Designing an antibody Fv against Nostoc PsbQ

The binder covers a mostly helical surface of the photosystem II protein PsbQ from Nostoc, where nonpolar side chains lie beside a cluster of positive charges.

Target sequence: MKSIFIGYLLALTLLTACSKAAPDRLTEELQTVKSWTATSKMVADAWVRGAVPKVYAKQTLNKAQQEFQTETDNIAQIESSTAIPQSYKLALLGHIKRLAKITEQMSTAVEQENYSVVSQRLGDLSQEGQTLDSQLPQQNKP

Starting Fv: VH: QVQLVQSGAEVKKPGASVKVSCKAFGYTFTSYYIHWVRQAPGQGLEWVGWIDPFLDETNYAQKFQGRVTMTRDTSISTAYMELSRLRSDDTAVYYCARHPRFLPAFDIWGQGTMVTVSS VL: DIQMTQSPSSVSASVGDRVTIACRASESILTTLNWYQQRPGKAPQLLIYAASKLHSGVPSRFSGSGSGTDFTLTINSLQPEDFATYYCQQTNFFLATFGGGTKLEIK

This is the structural model for those sequences.
């Protein structure tokens, strides 16, 4: 009885996620990714400058990494089409995977109080954002 | 100028290994994939594999699994391809090529490196 | 495994001619097809991506068309510098398969 209900609830959640138009879903997910990237840059920079405590910076970066993993799952579920080619979707997933790796490394470096590594990872976040902006197809830009 | 510059020609004996380098100029090395493609004399293009220089992740064509290793050094913007246990039919020009993250094509190619395997 | 078949394997044409080169995939690849030009002794250069989109700096006499399994490269008003071998390529980002090539020779 419980396993059948759990299976139905999971199926209903997936059906709900699939009902929204794919380009609109993708735009929303990318806005969330951009928001967490900006948050990660802000908190890491603030920590390097001594403006926020270590615990706050580490917790915020860990949350950002979790949100990037969630966005990977959400974007993977969006169906490929002529409007959203498989190669484009795979490129976006790769972008988010790189952001997740950078934020994980930043969180570890904050814990170790390694300011030079945090500053280097800040540069990597900026570079990845510039790559997205310069290479993203025009029809999918917010 | 955006370009890929490869190491010079190599002459090797069967059973040896070769390591070809591909140095990137004029762009952010870790923002693009690097592919390796070879061309035997008078033959077509054959894909060998690729590397993501940021993640240090690779994928090799099945034919080359176990004989090819692709690496990079991000501090000098350089990708490498090492092919081991060379045979005479590995004689080819080896190209590196850049693959943008959102353009599904190889937009910039190195000049090629001739590898000759002979007894 | 996707196989790419090009035809013809060679073609002779005169300056000013219109030339068409065909590429066939063993199964549908939608529009994930590229065209490269390789001049003798040189590295390949990208001409067309996504079946029909001209790469930056490529002359407008080059065009690509097709979807699914059948694709063509067309050169309108052939120029002397168009002597080369032409390759089609399927890529789904992490895998690439090239056609056998078409050698274009001037009469």
């Amino acid at each position: 009885m419980k396993s059948i209900f759990i299976g139905y609830l999971l199926a209903l959640t997936l059906l709900t996620a699939c009902s929204k138009a794919a380009p609109d879903r993708l735009t929303e997910e990318l806005q969330t990714v951009k928001s967490w990237t900006a948050t990660s840059k802000m908190v890491a920079d603030a920590w390097v400058r001594g403006a926020v405590p270590k615990v706050y910076a580490k917790q915020t970066l860990n949350k950002a990494q979790q949100e990037f993993q969630t966005e990977t799952d959400n974007i993977a579920q969006i169906e490929s089409s002529t409007a959203i080619p498989q190669s484009y979707k795979l490129a976006l997933l790769g972008h988010i995977k790189r952001l997740a790796k950078i934020t994980e490394q930043m969180s570890t470096a904050v814990e170790q109080e390694n300011y030079s590594v945090v500053s280097q990872r800040l540069g990597d976040l900026s570079q990845e954002g510039q790559t997205l902006d310069s290479q993203l197809p025009q029809q999918n830009k917010p | 100028q955006v370009q890929l510059v490869q190491s010079g020609a190599e002459v090797k004996k069967p059973g040896a290994s070769v390591k070809v380098s591909c140095k990137a100029f004029g762009y952010t090395f870790t923002s693009y994939y690097i592919h390796w493609v070879r061309q035997a004399p008078g033959q077509g293009l054959e894909w060998v594999g690729w590397i993501d220089p940021f993640l240090d992740e690779t994928n090799y064509a099945q034919k080359f699994q176990g004989r090819v290793t692709m690496t990079r050094d991000t501090s000098i913007s350089t990708a490498y391809m090492e092919l081991s246990r060379l045979r005479s039919d590995d004689t080819a020009v080896y190209y590196c090529a850049r693959h943008p993250r959102f353009l599904p094509a190889f937009d910039i190619w190195g000049q090629g490196t001739m590898v000759t395997v002979s007894s | 495994d996707i196989q790419m078949t090009q035809s013809p394997s060679s073609v002779s044409a005169s300056v000013g001619d219109r030339v068409t080169i065909a590429c066939r995939a063993s199964e549908s690849i939608l529009t994930t097809l590229n065209w490269y030009q390789q001049r003798p002794g040189k590295a390949p250069q990208l001409l067309i991506y996504a079946a029909s989109k001209l790469h930056s700096g490529v002359p407008s006499r080059f065009s690509g068309s097709g979807s699914g399994t059948d694709f063509t490269l067309t050169i309108n008003s052939l120029q002397p510098e168009d002597f080369a071998t032409y390759y089609c390529q399927q890529t789904n980002f992490f895998l690439a398969t090239f056609g056998g090539g078409t050698k274009l020779e001037i009469k």

All structures and outcomes here are computed, so each verdict reflects a predicted interface and no measured affinity. Binder residues are marked HC (heavy chain) or LC (light chain), and unmarked residues belong to the target. Numbering runs sequentially along each chain. Each design is made from and compared with the working design, the best so far, which is initially the starting Fv.

1. Q: In CDR-H3, HC Arg101 lies against Arg98 and Thr131 and makes a backbone hydrogen bond to Gln135. In CDR-L3, LC Asn92 grazes Leu90. How does HC p.Arg101Leu + LC p.Asn92Val fare? A: It ranks worse and is set aside. No reliable pose emerges, so contacts cannot show which replacement is responsible.

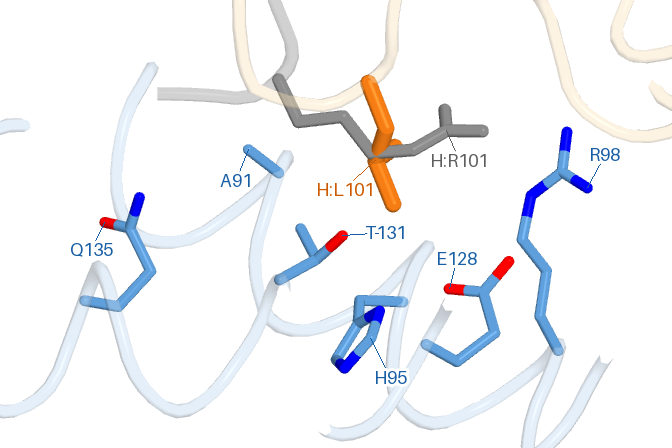
HC p.Arg101Leu is shown with target Ala91, His95, Arg98, Thr131 and Gln135, with the old side chain gray, the new one orange and target residues blue. The close-ups each come from a single predicted structure, whose polar contacts are dashed; the text follows the consensus of the predictions, so the two can differ.

2. Q: HC Arg101 holds its positive charge close to that of Arg98. What does HC p.Arg101Leu do alone? A: It is predicted to impair binding. The Fv's placement is uncertain, and removing the like-charge pairing is evidently not enough in this setting.

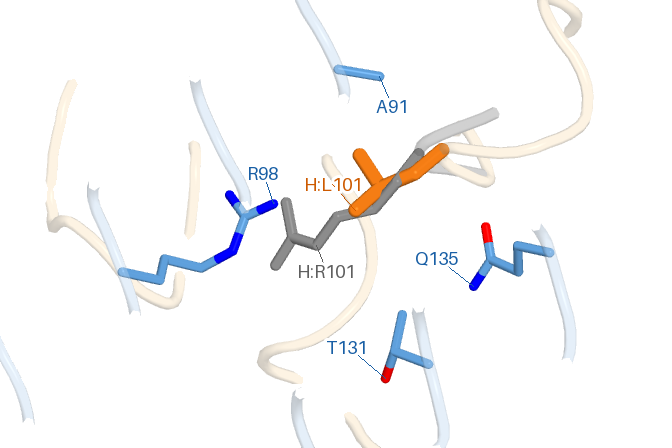
HC p.Arg101Leu is overlaid on the earlier pose beside target Ala91, Arg98, Thr131 and Gln135.

3. Q: HC Pro100 in CDR-H3 brushes Gln135, while LC Phe93 in CDR-L3 rests on Ser87 and Ala91. What follows from HC p.Pro100Leu + LC p.Phe93Pro? A: The pair is predicted to destabilize the complex and yields no dependable structure. Removing one proline and adding another may reshape both loops, but their effects cannot be separated.

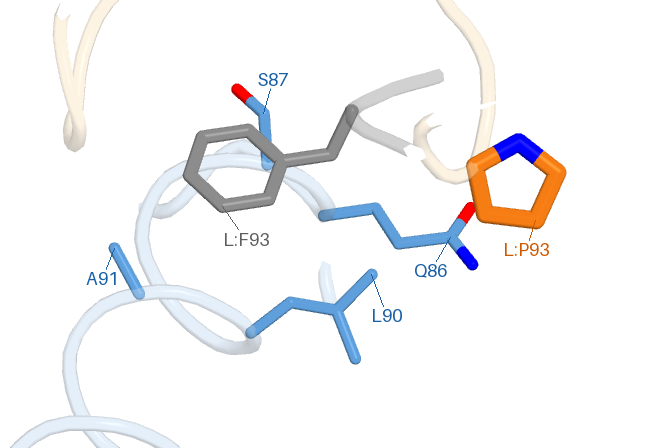
LC p.Phe93Pro is overlaid on the earlier pose beside target Gln86, Ser87, Leu90 and Ala91.

4. Q: LC Asn92 has only a glancing contact with Leu90. How does LC p.Asn92Val rank by itself? A: It ranks worse, with no trustworthy contacts to explain why. The starting Fv remains the working design.

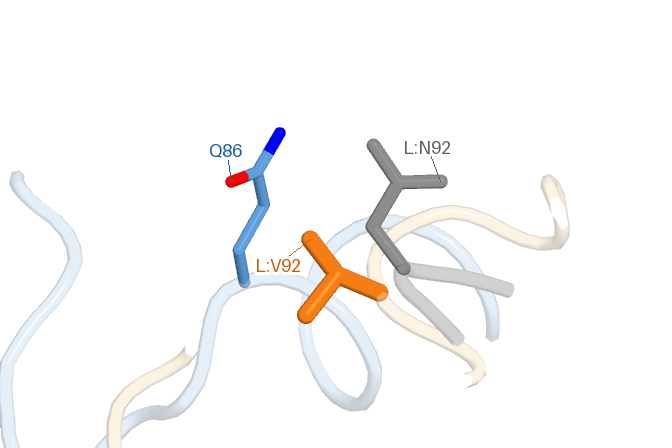
LC p.Asn92Val is overlaid on the earlier pose beside target Gln86.

5. Q: HC Arg101 meets Arg98, Thr131 and Gln135, and LC Phe93 covers Ser87 and Ala91. What comes of HC p.Arg101Leu + LC p.Phe93Ser? A: This ranks far better and becomes the working design. HC Leu101 sits against Ala91 and His95, and LC Ser93 just reaches Gln86 and Leu90. Nearby, LC Asn92 gains a backbone-to-backbone hydrogen bond with Ser87, and LC Phe94 gains packing against Ser87 and Ala91. The smaller serine probably lets CDR-L3 settle onto the helix. The leucine ranks worse alone, which points to the serine or the combination.

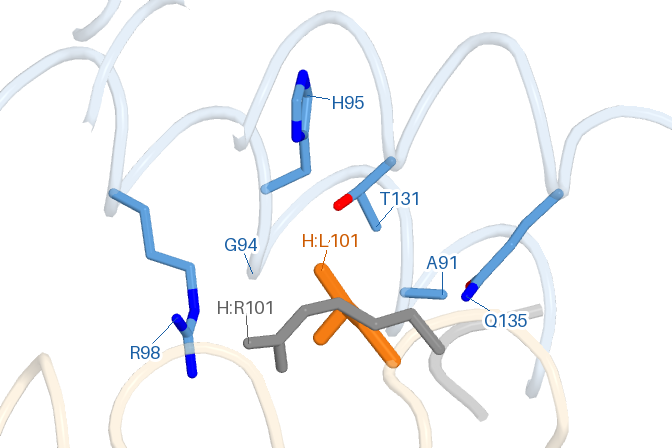
HC p.Arg101Leu is shown with target Ala91, Gly94, His95, Arg98, Thr131 and Gln135.

6. Q: HC Phe102 in CDR-H3 nestles among Tyr88, Ala91, Leu92, His95 and Gln135. What is the effect of HC p.Phe102Pro? A: It is predicted to destabilize the complex greatly. No pose is convincing, but proline probably cannot fill the ring's space and may also bend the loop.

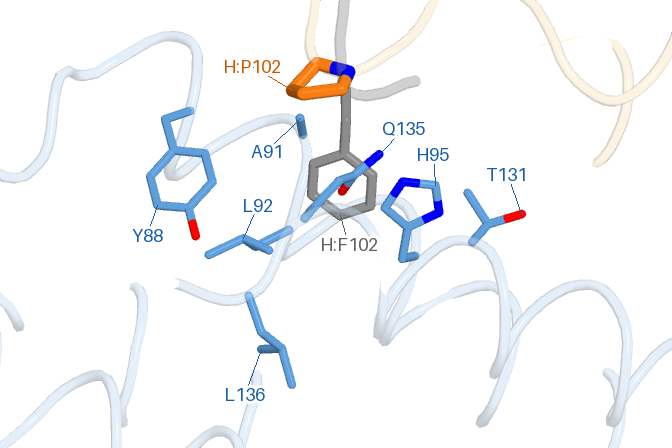
HC p.Phe102Pro is shown with target Tyr88, Ala91, Leu92, His95 and Gln135.

7. Q: HC Phe54 in CDR-H2 lies across Arg98, Lys101 and Ile102. How does HC p.Phe54Glu compare? A: It ranks far worse. The glutamate still touches Arg98, forms salt bridges with Lys101 and Arg121, and makes a backbone hydrogen bond to Lys101. However, packing against Lys101 and Ile102 disappears, and HC Phe102 loses His95. Exposed charge pairs apparently do not make up for a ring covering isoleucine and the nonpolar stems of basic side chains.

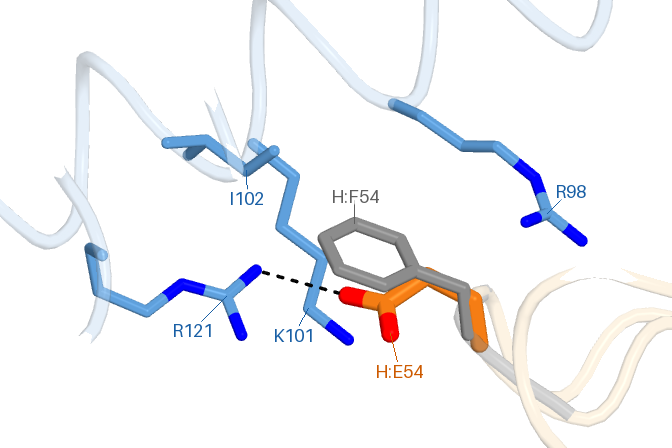
HC p.Phe54Glu is shown with target Arg98, Lys101, Ile102 and Arg121.

8. Q: LC Asn92 now shares a backbone-to-backbone hydrogen bond with Ser87. What does LC p.Asn92Val do here? A: It is predicted to improve binding and joins the working design. Valine keeps that bond and adds packing against Gln86. The same replacement ranks worse in design 4, so its benefit likely depends on the loop position reached in design 5.

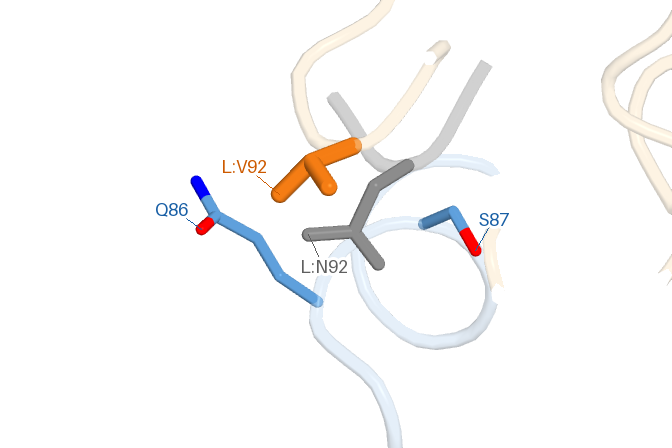
LC p.Asn92Val is shown with target Gln86 and Ser87.

9. Q: HC Phe54 still contacts Arg98, Lys101 and Ile102. What happens with HC p.Phe54Ile? A: It is predicted to impair binding severely. Isoleucine reaches Arg98 and Ile102 but misses Lys101, and HC Ser31 loses a hydrogen bond to Gln127. Nonpolar character alone seems insufficient without the ring's breadth.

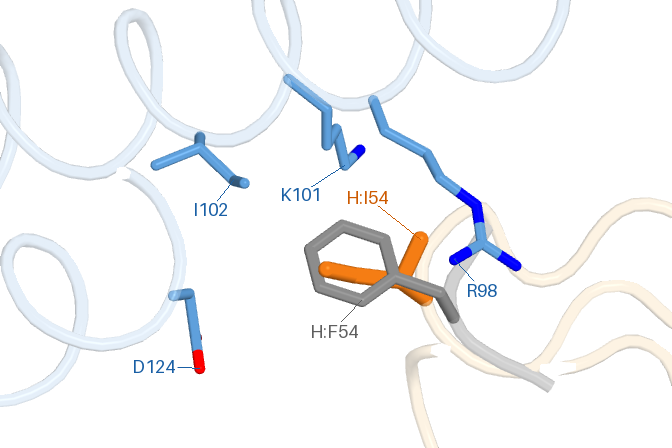
HC p.Phe54Ile is shown with target Arg98, Lys101, Ile102 and Asp124.

10. Q: HC Phe54 has the same partners, and LC Leu30 in CDR-L1 leans on Pro85. Where does HC p.Phe54Glu + LC p.Leu30Tyr rank? A: It ranks far worse, and its geometry is unresolved. Given design 7, the glutamate could account for this, leaving the tyrosine's own effect unknown.

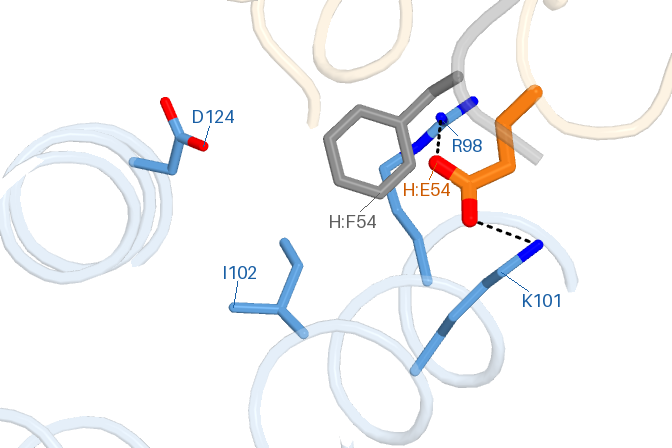
HC p.Phe54Glu is shown with target Arg98, Lys101, Ile102 and Asp124.

11. Q: HC Leu55 in CDR-H2 lies along Lys97, Arg98 and Lys101, while HC Phe102 contacts Tyr88, Ala91, Leu92, His95, Thr131 and Gln135. What results from HC p.Leu55Phe + HC p.Phe102Pro? A: Together they are predicted to destabilize the complex greatly, and the Fv cannot be placed reliably. The proline is the likely cause, as in design 6, so this says little about HC Phe55.

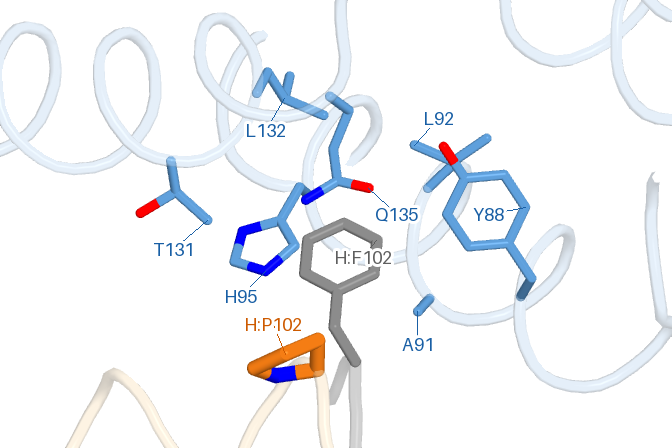
HC p.Phe102Pro is overlaid on the earlier pose beside target Tyr88, Ala91, Leu92, His95, Thr131 and Gln135.

12. Q: HC Leu101 now rests against Gly94 and His95. How does HC p.Leu101Ser fare? A: It ranks better and is carried forward. Serine stays against His95 and adds a hydrogen bond to it, although HC Thr30 loses a backbone hydrogen bond to Arg98. A small hydroxyl-bearing side chain plausibly suits the polar histidine better than leucine does.

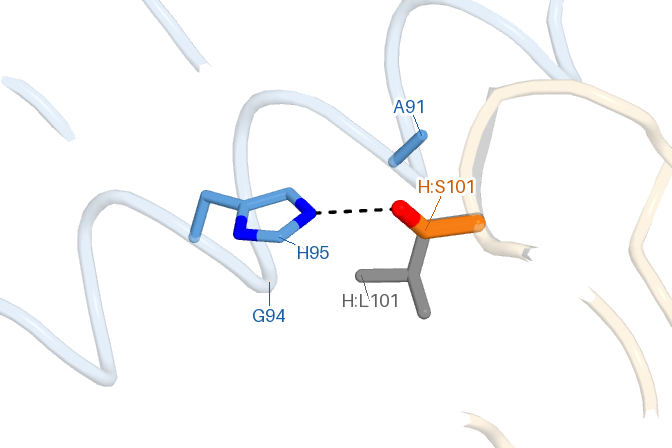
HC p.Leu101Ser is shown with target Ala91, Gly94 and His95.

13. Q: LC Val92 contacts Gln86 and hydrogen-bonds to the Ser87 backbone, while LC Ser93 skims Gln86 and Leu90. What does LC p.Val92Leu + LC p.Ser93Gly do? A: The pair is predicted to impair binding sharply, with no credible pose. Losing valine's branching near the backbone while adding a flexible glycine may loosen the loop, though neither replacement is tested alone.

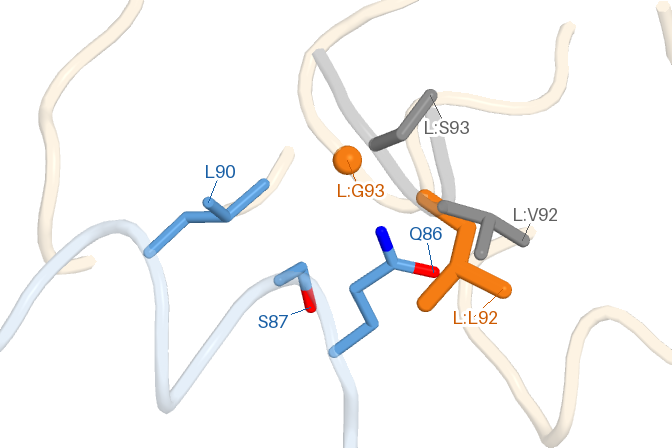
LC p.Val92Leu + LC p.Ser93Gly is overlaid on the earlier pose beside target Gln86, Ser87 and Leu90.

14. Q: LC Phe94 in CDR-L3 spans Ser87, Leu90 and Ala91. What follows from LC p.Phe94Gly? A: The design ranks far worse. Its contacts are uncertain, but glycine has no side chain to cover this turn of helix, which probably explains the drop.

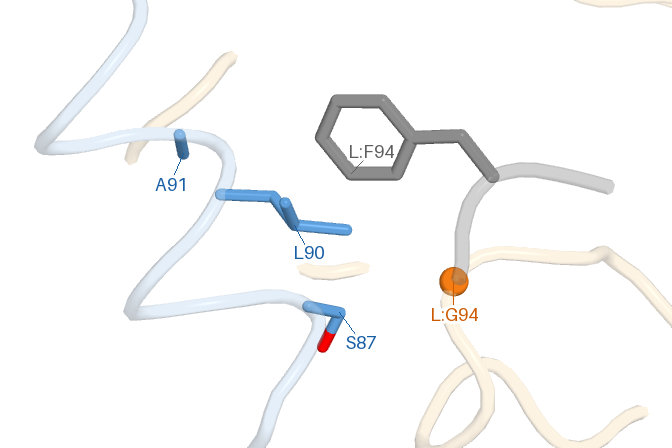
LC p.Phe94Gly is shown with target Ser87, Leu90 and Ala91.

15. Q: LC Ser93 makes only light contact with Gln86 and Leu90. What is the effect of LC p.Ser93Phe, which restores the starting residue? A: It is predicted to destabilize the complex greatly and gives no dependable pose. This isolates one position from design 5 and supports the inference that serine matters by leaving room for its neighbors.

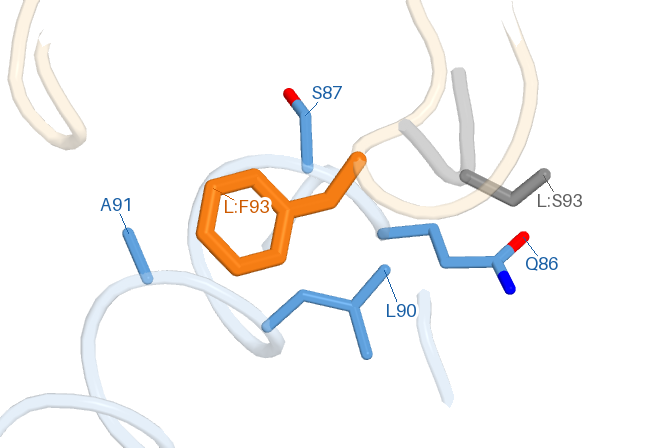
LC p.Ser93Phe is overlaid on the earlier pose beside target Gln86, Ser87, Leu90 and Ala91.

16. Q: HC Tyr33 in CDR-H1 grazes Leu90, Gly94 and Arg98. How does HC p.Tyr33Val compare? A: It ranks far worse, with the binding geometry left in doubt. Such faint contacts do not explain so large an effect, though the ring may brace neighboring loops.

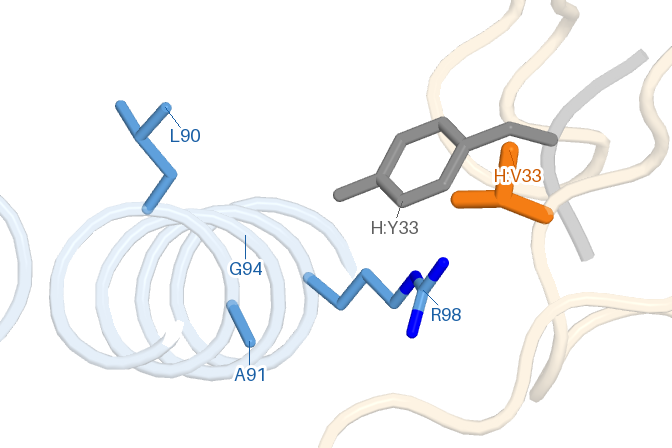
HC p.Tyr33Val is shown with target Leu90, Ala91, Gly94 and Arg98.

17. Q: LC Phe94 lies against Ser87, Leu90 and Ala91. What happens with LC p.Phe94Ile? A: It is predicted to impair binding severely, and no reliable structure results. Taken with design 14, this suggests that the position needs a broad, flat ring that a branched aliphatic side chain cannot mimic.

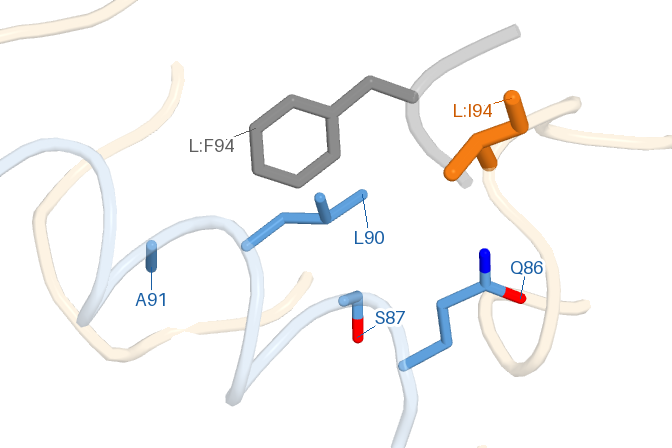
LC p.Phe94Ile is shown with target Gln86, Ser87, Leu90 and Ala91.

The best overall is design 12, which differs from the start by HC p.Arg101Ser + LC p.Asn92Val + LC p.Phe93Ser. It ranks far better than the starting Fv, and its interface is predicted with confidence.

Final Fv: VH: QVQLVQSGAEVKKPGASVKVSCKAFGYTFTSYYIHWVRQAPGQGLEWVGWIDPFLDETNYAQKFQGRVTMTRDTSISTAYMELSRLRSDDTAVYYCARHPSFLPAFDIWGQGTMVTVSS VL: DIQMTQSPSSVSASVGDRVTIACRASESILTTLNWYQQRPGKAPQLLIYAASKLHSGVPSRFSGSGSGTDFTLTINSLQPEDFATYYCQQTVSFLATFGGGTKLEIK

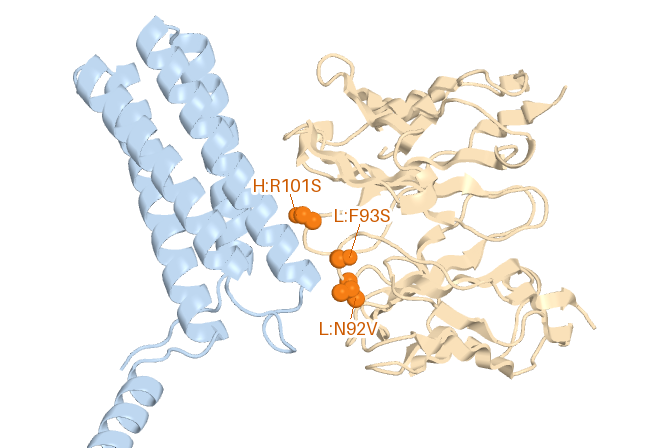
The whole final complex is shown with the target pale blue, the binder pale orange and the side chains that differ from the start as orange spheres.

Against this target, the predictions favor aromatic anchors. HC Phe102 sits among Tyr88, Ala91, Leu92, His95, Thr131 and Gln135, HC Phe54 covers Arg98, Lys101 and Ile102, and LC Phe94 covers Ser87, Leu90 and Ala91. At the basic cluster, HC Leu55 adds packing, while HC Asp52 and HC Glu57 form salt bridges with Arg98 and Lys97 respectively, although no design isolates their contributions.

Beside the anchors, the predictions favor compact residues: serine at HC 101 to hydrogen-bond with His95, serine at LC 93 and, once CDR-L3 lies against Ser87, valine at LC 92. They disfavor replacing the anchor rings, even with a complementary charge at HC 54 or with isoleucine there or at LC 94. They also argue against a bulky ring at LC 93, and against trimming HC Tyr33 to valine, however slight its contact with the target appears.